The target was a colicin/pyocin immunity protein from Gammaproteobacteria, from a family that protects bacteria against their own toxins.

Target sequence: MSRDKLIKLILKIQGNEGTEEETDADIDLLVNSVLDPEAVDYIFHHEWTADFIADKIISYTPMVL

Starting antibody Fv: VH: QVQLVQSGAEVKKPGSSVKVSCKASGGSIDGPTISWVRQAPGQGLEWMGWIAALVGKANYAQKFQGRVIITADESSNTAYMELNSLKSEDTAVYYCAKVSKTVDRRGGSYATIYMDIWGQGTMVTVSS VL: DIVLTQTPLSLPVSLGDQASISCRSSQSLLDSYGNNRLHWYLQKPGQSPKLLIYKGSDRASGVPDRFSGSGSGTDFTLKISRVEAEDLGVYFCSQGNPYSPITFGAGTKLELK

Computed backbone of the complex, before any changes:
Amino acid sequence: MSRDKLIKLILKIQGNEGTEEETDADIDLLVNSVLDPEAVDYIFHHEWTADFIADKIISYTPMVL
Amino acid sequence: QVQLVQSGAEVKKPGSSVKVSCKASGGSIDGPTISWVRQAPGQGLEWMGWIAALVGKANYAQKFQGRVIITADESSNTAYMELNSLKSEDTAVYYCAKVSKTVDRRGGSYATIYMDIWGQGTMVTVSS
Amino acid sequence: DIVLTQTPLSLPVSLGDQASISCRSSQSLLDSYGNNRLHWYLQKPGQSPKLLIYKGSDRASGVPDRFSGSGSGTDFTLKISRVEAEDLGVYFCSQGNPYSPITFGAGTKLELK
């Protein structure tokens, strides 16, 4: 997926543009589409732009033993 | 209703490579994380790695680091697992599987990871 | 890596028997929200694995209520109240800690006596 698709998804979650069910579905899509386990925290526990959040998710380096 | 359909069985010589495909239907490959798991004859399941096609990132089990390459192609809605420098011990059925991740709360980390939809498997036989 | 130890490795049964399969983890699989990161799969002969139980006790879609999962932390049990022929195969437990590699138990083969 392009960086633009990720930014649009983050903006949609941040803007709370749909029903609560639609927002929950967007969060599930995000969680299942990225490797960064903290992706949702970036949206709800920081005042970061969607651009910054997307770049942080894309730059995530998985740590596996 | 995602379905995962894998490429057919392969017979390979030691030292060669194999590339197994996993085509998604009923959903986009770049939506879910796709995991690869293998099973040697009469043996248990061994996780190899996974890919999040959305962000183009793969992660590998340490045992396979350096020999496995997991990729995805959005245009063909297909994930791939390539295993290099094949040995007889690599004889196995190779599965792709859709990963499901649950979130306990908004703003928290993932609660747990499991595989809810599996491909049919691809037998790879490595023999001289 | 988190090690999962299944017992028994082979479980001979008659149809209609109750069956019980154990999975023990080298580390607690209980998260801070009370969820267990332990899952069960059934692999029938000649088939791919299928999800049976997730999060310790939740049945996957279409799984009959004769299957139940229990336990917490490090000790988990899968029970089948009345074994049917379609239940024969190999049962695997798996753990899904998001910060560790996915690992599986060695499997328990449920087979007819």

The site ran from an acidic helix, through the exposed backbone of Val31 to Val34, into a loop bearing Leu35 and Pro37, with Lys5 and the hydrophobic C-terminal tail on its flanks. Target residues have no prefix, while H: and L: mark the antibody's heavy and light chains, each numbered sequentially. All structures were computed, and each outcome came from comparing modelled interfaces rather than from measurement. Each variant was compared with the parent sequence, the best design up to that point.

The first variant put leucine in place of H:Ala111 in CDR-H3, and predicted affinity increased. Alanine had made no stable contact, whereas leucine reached Val31 and Pro37, probably burying more nonpolar surface. This became the parent sequence.

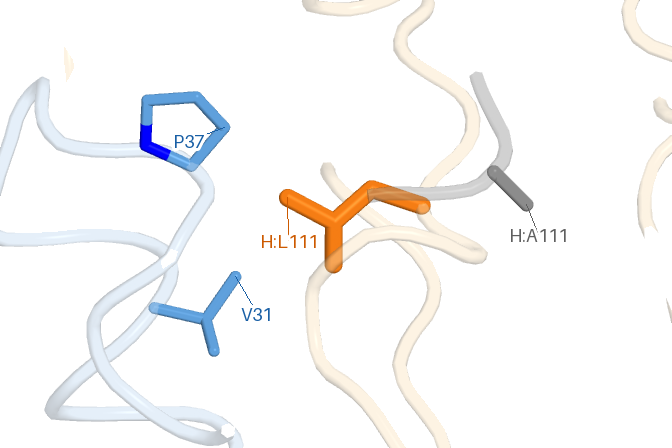
Leucine (orange) in place of H:Ala111 (gray), with target Val31 and Pro37 (blue). These views use one predicted model apiece and draw its polar contacts as dashes; a bond that most other predictions lack is treated as absent in the text.

With leucine in place of H:Met115, also in CDR-H3, the antibody was predicted to bind more weakly. Neither side chain engaged the target consistently, so the contacts offered no explanation. Methionine stayed.

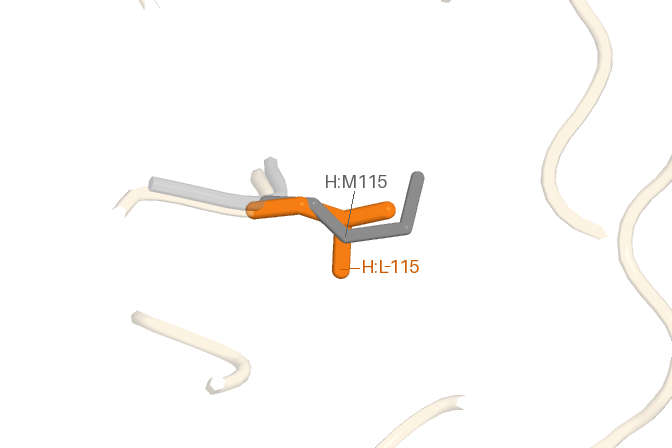
Leucine in place of H:Met115, with no target residue near enough to show.

Glycine in place of H:Ser109 in CDR-H3, with tryptophan in place of L:Tyr99 in CDR-L3, decreased predicted affinity. Tryptophan still lay against Pro37 but lacked tyrosine's hydrogen bond to Glu38. Serine's light contact with Asp41 disappeared, as did the backbone hydrogen bond from H:Gly108 to that residue. Either polar loss could have mattered, and neither swap was kept.

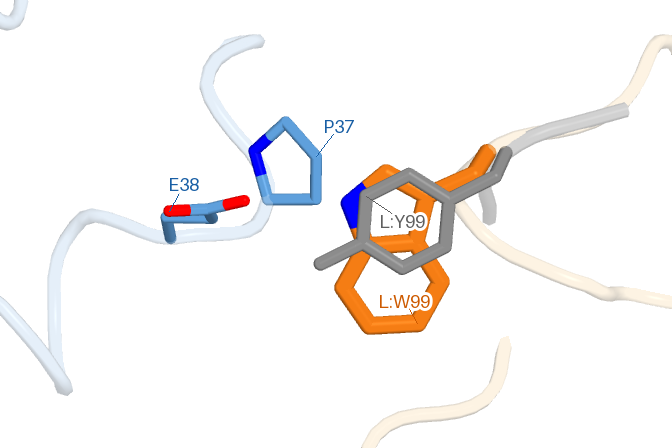
Tryptophan in place of L:Tyr99, beside target Pro37 and Glu38.

A variant with leucine in place of H:Thr33 in CDR-H1 and phenylalanine in place of H:Ala58 in CDR-H2 was expected to be a weaker binder. Leucine traded threonine's hydrogen bonds with the Asn32 backbone for packing against Asn32, Ser33 and Leu35, while phenylalanine only grazed Leu35 and Pro62. Contacts with Lys5 and Asp41 were lost elsewhere. The added packing apparently did not compensate, and the pair was dropped.

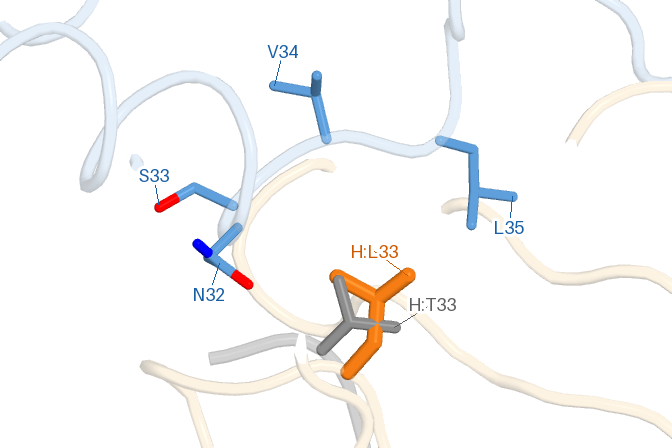
Leucine in place of H:Thr33, along target Asn32 to Leu35.

When leucine in place of H:Thr33 came with aspartate in place of H:Ala52 in CDR-H2, predicted affinity decreased sharply. The complex could not be modelled reliably, leaving the new contacts unknown. Alanine had nestled against Val34 and Leu35, where burying a charge would plausibly be costly. The parent sequence stood.

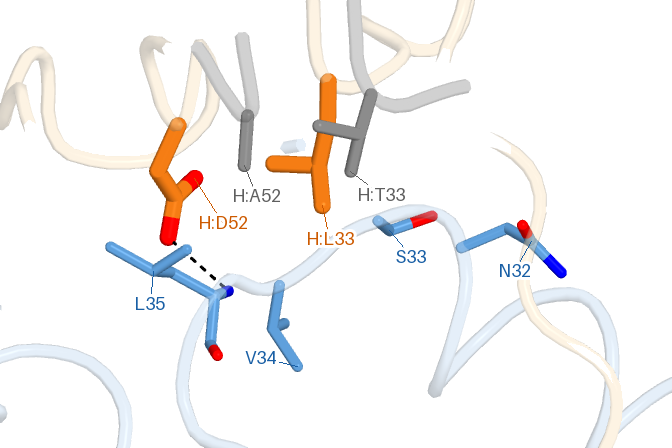
Aspartate in place of H:Ala52 and leucine in place of H:Thr33, with target Asn32 to Leu35.

Glycine in place of H:Lys57 in CDR-H2 gave a variant predicted to bind more weakly. Lysine had rested against Leu35, which glycine scarcely reached, suggesting that its long hydrocarbon stem supplied useful packing. Lysine was retained.

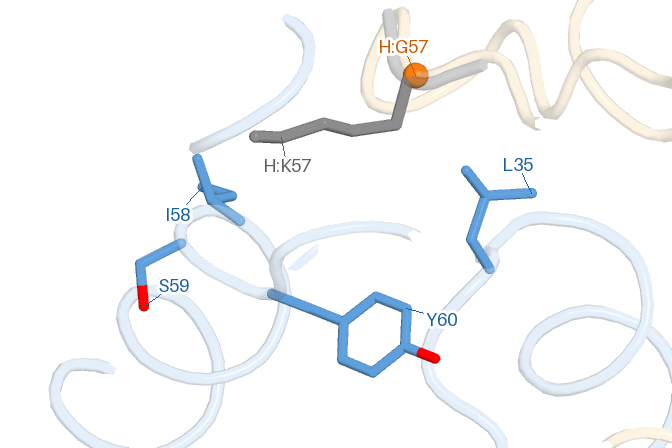
Glycine in place of H:Lys57, near target Leu35, Ile58, Ser59 and Tyr60.

With isoleucine in place of H:Val55 in CDR-H2 and tyrosine in place of H:Lys101 in CDR-H3, the antibody was expected to be a much weaker binder. No trustworthy arrangement of the complex emerged. Valine had touched Val34, and lysine had hydrogen-bonded to the backbone of Val31 and Val34. A rigid aromatic ring may have fitted that niche poorly, though its effect was not isolated. Both swaps were discarded.

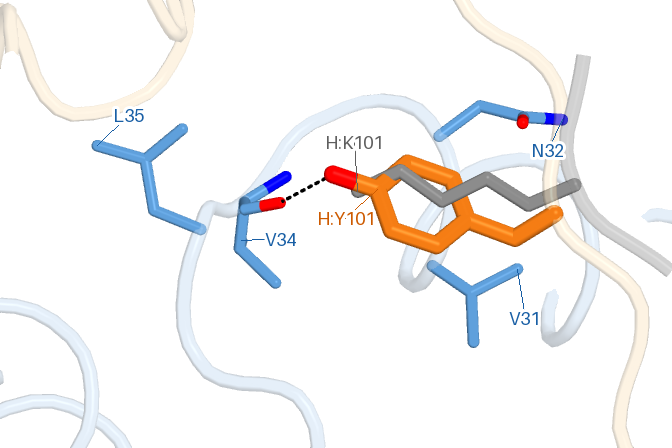
Tyrosine in place of H:Lys101, with target Val31, Asn32, Val34 and Leu35.

Tyrosine in place of H:Pro32 and asparagine in place of H:Thr33 together increased predicted affinity. Asparagine preserved the hydrogen bonds to the Asn32 backbone, while tyrosine, like proline, only brushed the target. The backbone hydrogen bond to Ser33 moved from H:Gly31 to H:Asp30, and H:Val55 left Val34. CDR-H1 may have settled into a better shape, though neither swap could be credited alone. Both entered the parent sequence.

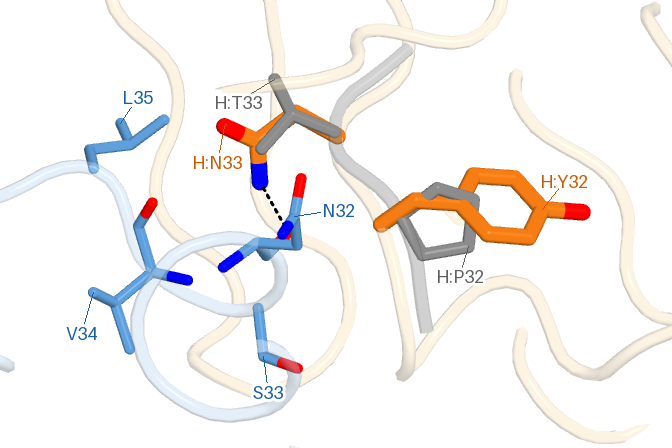
Asparagine in place of H:Thr33 and tyrosine in place of H:Pro32, with target Asn32 to Leu35.

Next came arginine in place of H:Lys101, and the variant was predicted to bind far more weakly. Arginine kept the charge but bonded to the backbone of Val34 and Leu35 instead of Val31 and Val34, and the H:Asn33 side chain switched from Asn32 to Val34. The site seemed to suit lysine's compact ammonium group better than a broad guanidinium, and lysine stayed.

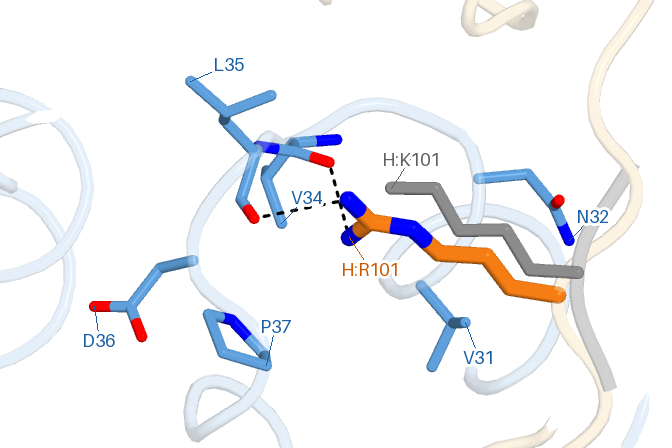
Arginine in place of H:Lys101, with target Val31, Asn32 and Val34 to Pro37.

Restoring proline in place of H:Tyr32, alongside glycine in place of H:Val99 in CDR-H3, greatly decreased predicted affinity. Both positions only skimmed the target before and after, so direct contacts explained little. H:Asp30 lost its bond to Ser33 and H:Val55 its packing against Ile58, perhaps reflecting altered loop shapes. The variant was set aside.

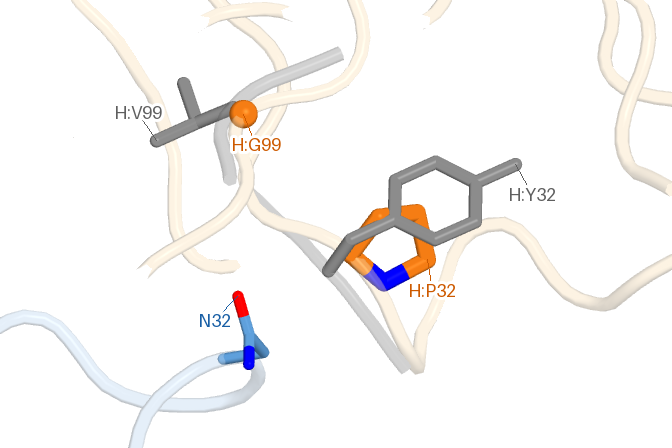
Proline in place of H:Tyr32 and glycine in place of H:Val99, near target Asn32.

The variant carrying proline in place of H:Asp30 in CDR-H1 and asparagine in place of H:Arg105 in CDR-H3 was expected to be a far weaker binder. Proline kept the backbone bond to Ser33 but gave up the salt bridge to Lys5. Arginine had paired with Asp28 and lain along Asp24 and Ile27, whereas asparagine held no lasting contact. Lost charge pairing was the likely cause, and neither swap survived.

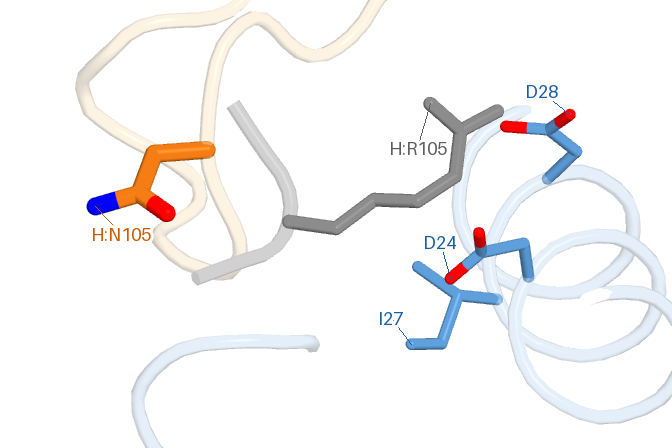
Asparagine in place of H:Arg105, with target Asp24, Ile27 and Asp28.

With serine in place of H:Asn33 and leucine in place of H:Lys101, predicted affinity decreased steeply. Serine maintained the hydrogen bonds to Asn32. Leucine still touched Val31 and Asn32 but made none of lysine's hydrogen bonds, making it the likelier culprit. The parent sequence was unchanged.

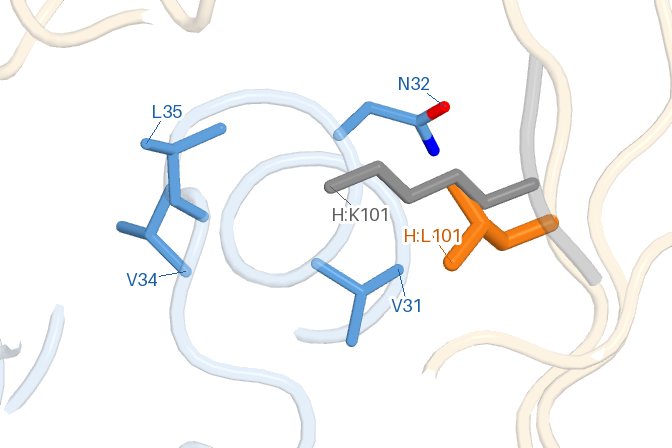
Leucine in place of H:Lys101, with target Val31, Asn32, Val34 and Leu35.

Another variant, with leucine in place of both H:Val55 and H:Lys101, was predicted to bind much more weakly. Packing at H:55 shifted from Ile58 to Val34. This time H:Leu101 kept the backbone bond to Asn32, but its side chain could not donate hydrogen bonds to Val31 or Val34, again suggesting that lysine's tip mattered. Neither swap was adopted.

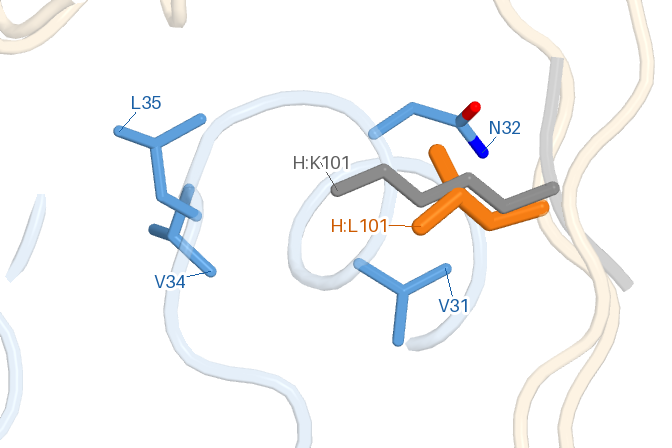
Leucine in place of H:Lys101, beside target Val31, Asn32, Val34 and Leu35.

In CDR-H2, alanine in place of H:Leu54 and histidine in place of H:Asn59 brought a large decrease in predicted affinity. Alanine kept touching Ser33 and engaged Met1, but leucine's packing against Lys5 vanished, along with the H:Asp30 salt bridge. Histidine retained Pro62 but lost Leu35. A looser fit around Lys5 or Leu35 could have been responsible, and the pair was dropped.

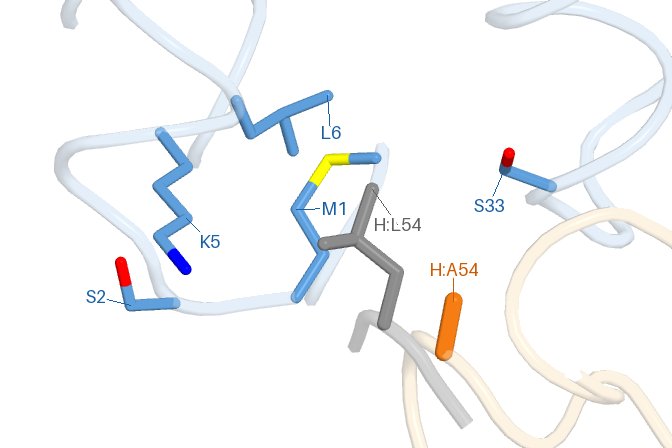
Alanine in place of H:Leu54, with target Met1, Ser2, Lys5, Leu6 and Ser33.

With tyrosine in place of H:Trp50 in CDR-H2 and arginine in place of H:Ser100 in CDR-H3, the antibody was predicted to bind more tightly. Tyrosine covered Leu35 as tryptophan had. Serine had hardly reached Asn32, whereas arginine formed a salt bridge with Asp28, a plausible source of the gain, although it was not tested alone. Elsewhere, H:Trp47 met Leu65, H:Leu54 met Leu6 and H:Lys57 bonded to the Ile58 backbone. Among the losses was the H:Lys101 bond to Val31, which thus appeared dispensable. Both swaps joined the parent sequence.

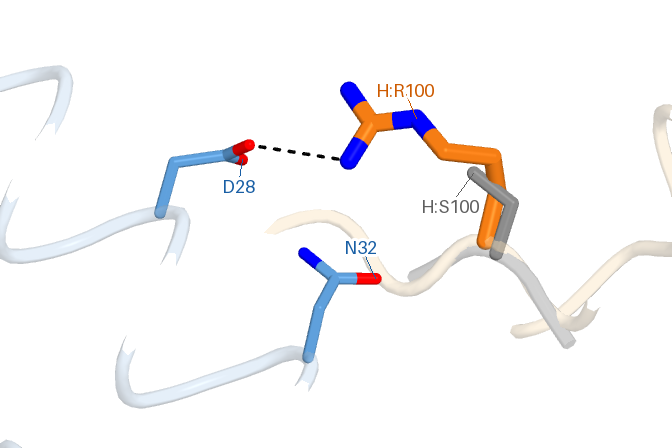
Arginine in place of H:Ser100, with target Asp28 and Asn32.

Phenylalanine in place of L:Pro101 in CDR-L3 decreased predicted affinity. Both residues contacted Leu65, but H:Trp47 lost its own hold on it, H:Leu54 left Leu6 and H:Lys57 lost a bond to the Tyr60 backbone. The larger ring may have disturbed the fit, despite new packing elsewhere against Pro37 and Pro62. Proline remained.

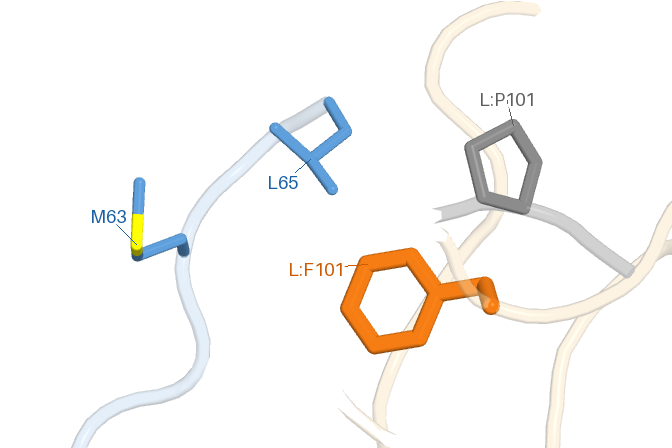
Phenylalanine in place of L:Pro101, near target Met63 and Leu65.

Asparagine in place of L:Asp31 and leucine in place of L:Arg37 left predicted affinity essentially unchanged. Neither CDR-L1 position engaged the target persistently before or after, and the parent sequence was kept.

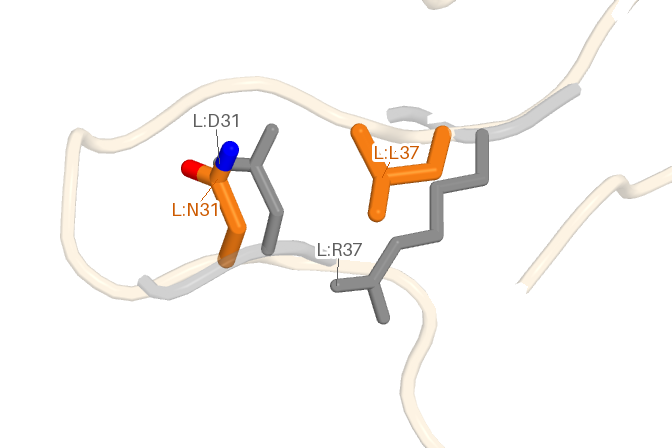
Asparagine in place of L:Asp31 and leucine in place of L:Arg37, with no target residue near enough to show.

The best design overall carried H:Tyr32, H:Asn33, H:Tyr50, H:Arg100 and H:Leu111. Its interface was modelled with confidence, and it was expected to be a much stronger binder than the starting antibody.

Final sequence: VH: QVQLVQSGAEVKKPGSSVKVSCKASGGSIDGYNISWVRQAPGQGLEWMGYIAALVGKANYAQKFQGRVIITADESSNTAYMELNSLKSEDTAVYYCAKVRKTVDRRGGSYLTIYMDIWGQGTMVTVSS VL: DIVLTQTPLSLPVSLGDQASISCRSSQSLLDSYGNNRLHWYLQKPGQSPKLLIYKGSDRASGVPDRFSGSGSGTDFTLKISRVEAEDLGVYFCSQGNPYSPITFGAGTKLELK

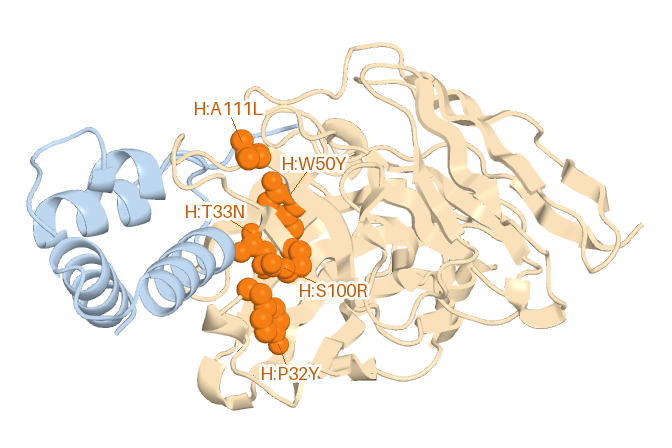
The final complex, with the target pale blue, the antibody pale orange and side chains that differ from the start as orange spheres.

The predictions favored a binder led by its heavy chain, with hydrogen bonds to the target's exposed backbone from lysine at H:101 and a compact polar residue, such as asparagine, at H:33. Around that centre they favored complementary charges: arginines at H:100 and H:105 facing Asp28 and Asp24, and aspartate at H:30 facing Lys5. The preferred packing came from an aromatic ring at H:50 and a small nonpolar residue at H:52 against Leu35, leucine at H:54 near the target's N-terminus, and H:Lys57, H:Asn59 and L:Pro101 along its tail. L:Tyr99 supplied both packing and a hydrogen bond to Glu38. Leucine was preferred to alanine at H:111, although it was not among the final model's main contacts.

The predictions argued against replacing H:Lys101, even with arginine, trimming H:Lys57 to glycine, putting phenylalanine at L:101, or assuming that a residue without contacts, such as H:Met115, was free to change. Less certainly, since those swaps came in pairs, they disfavored leucine at H:33, a negative charge at H:52, glycine at H:99 or H:109, and removal of the flanking salt bridges.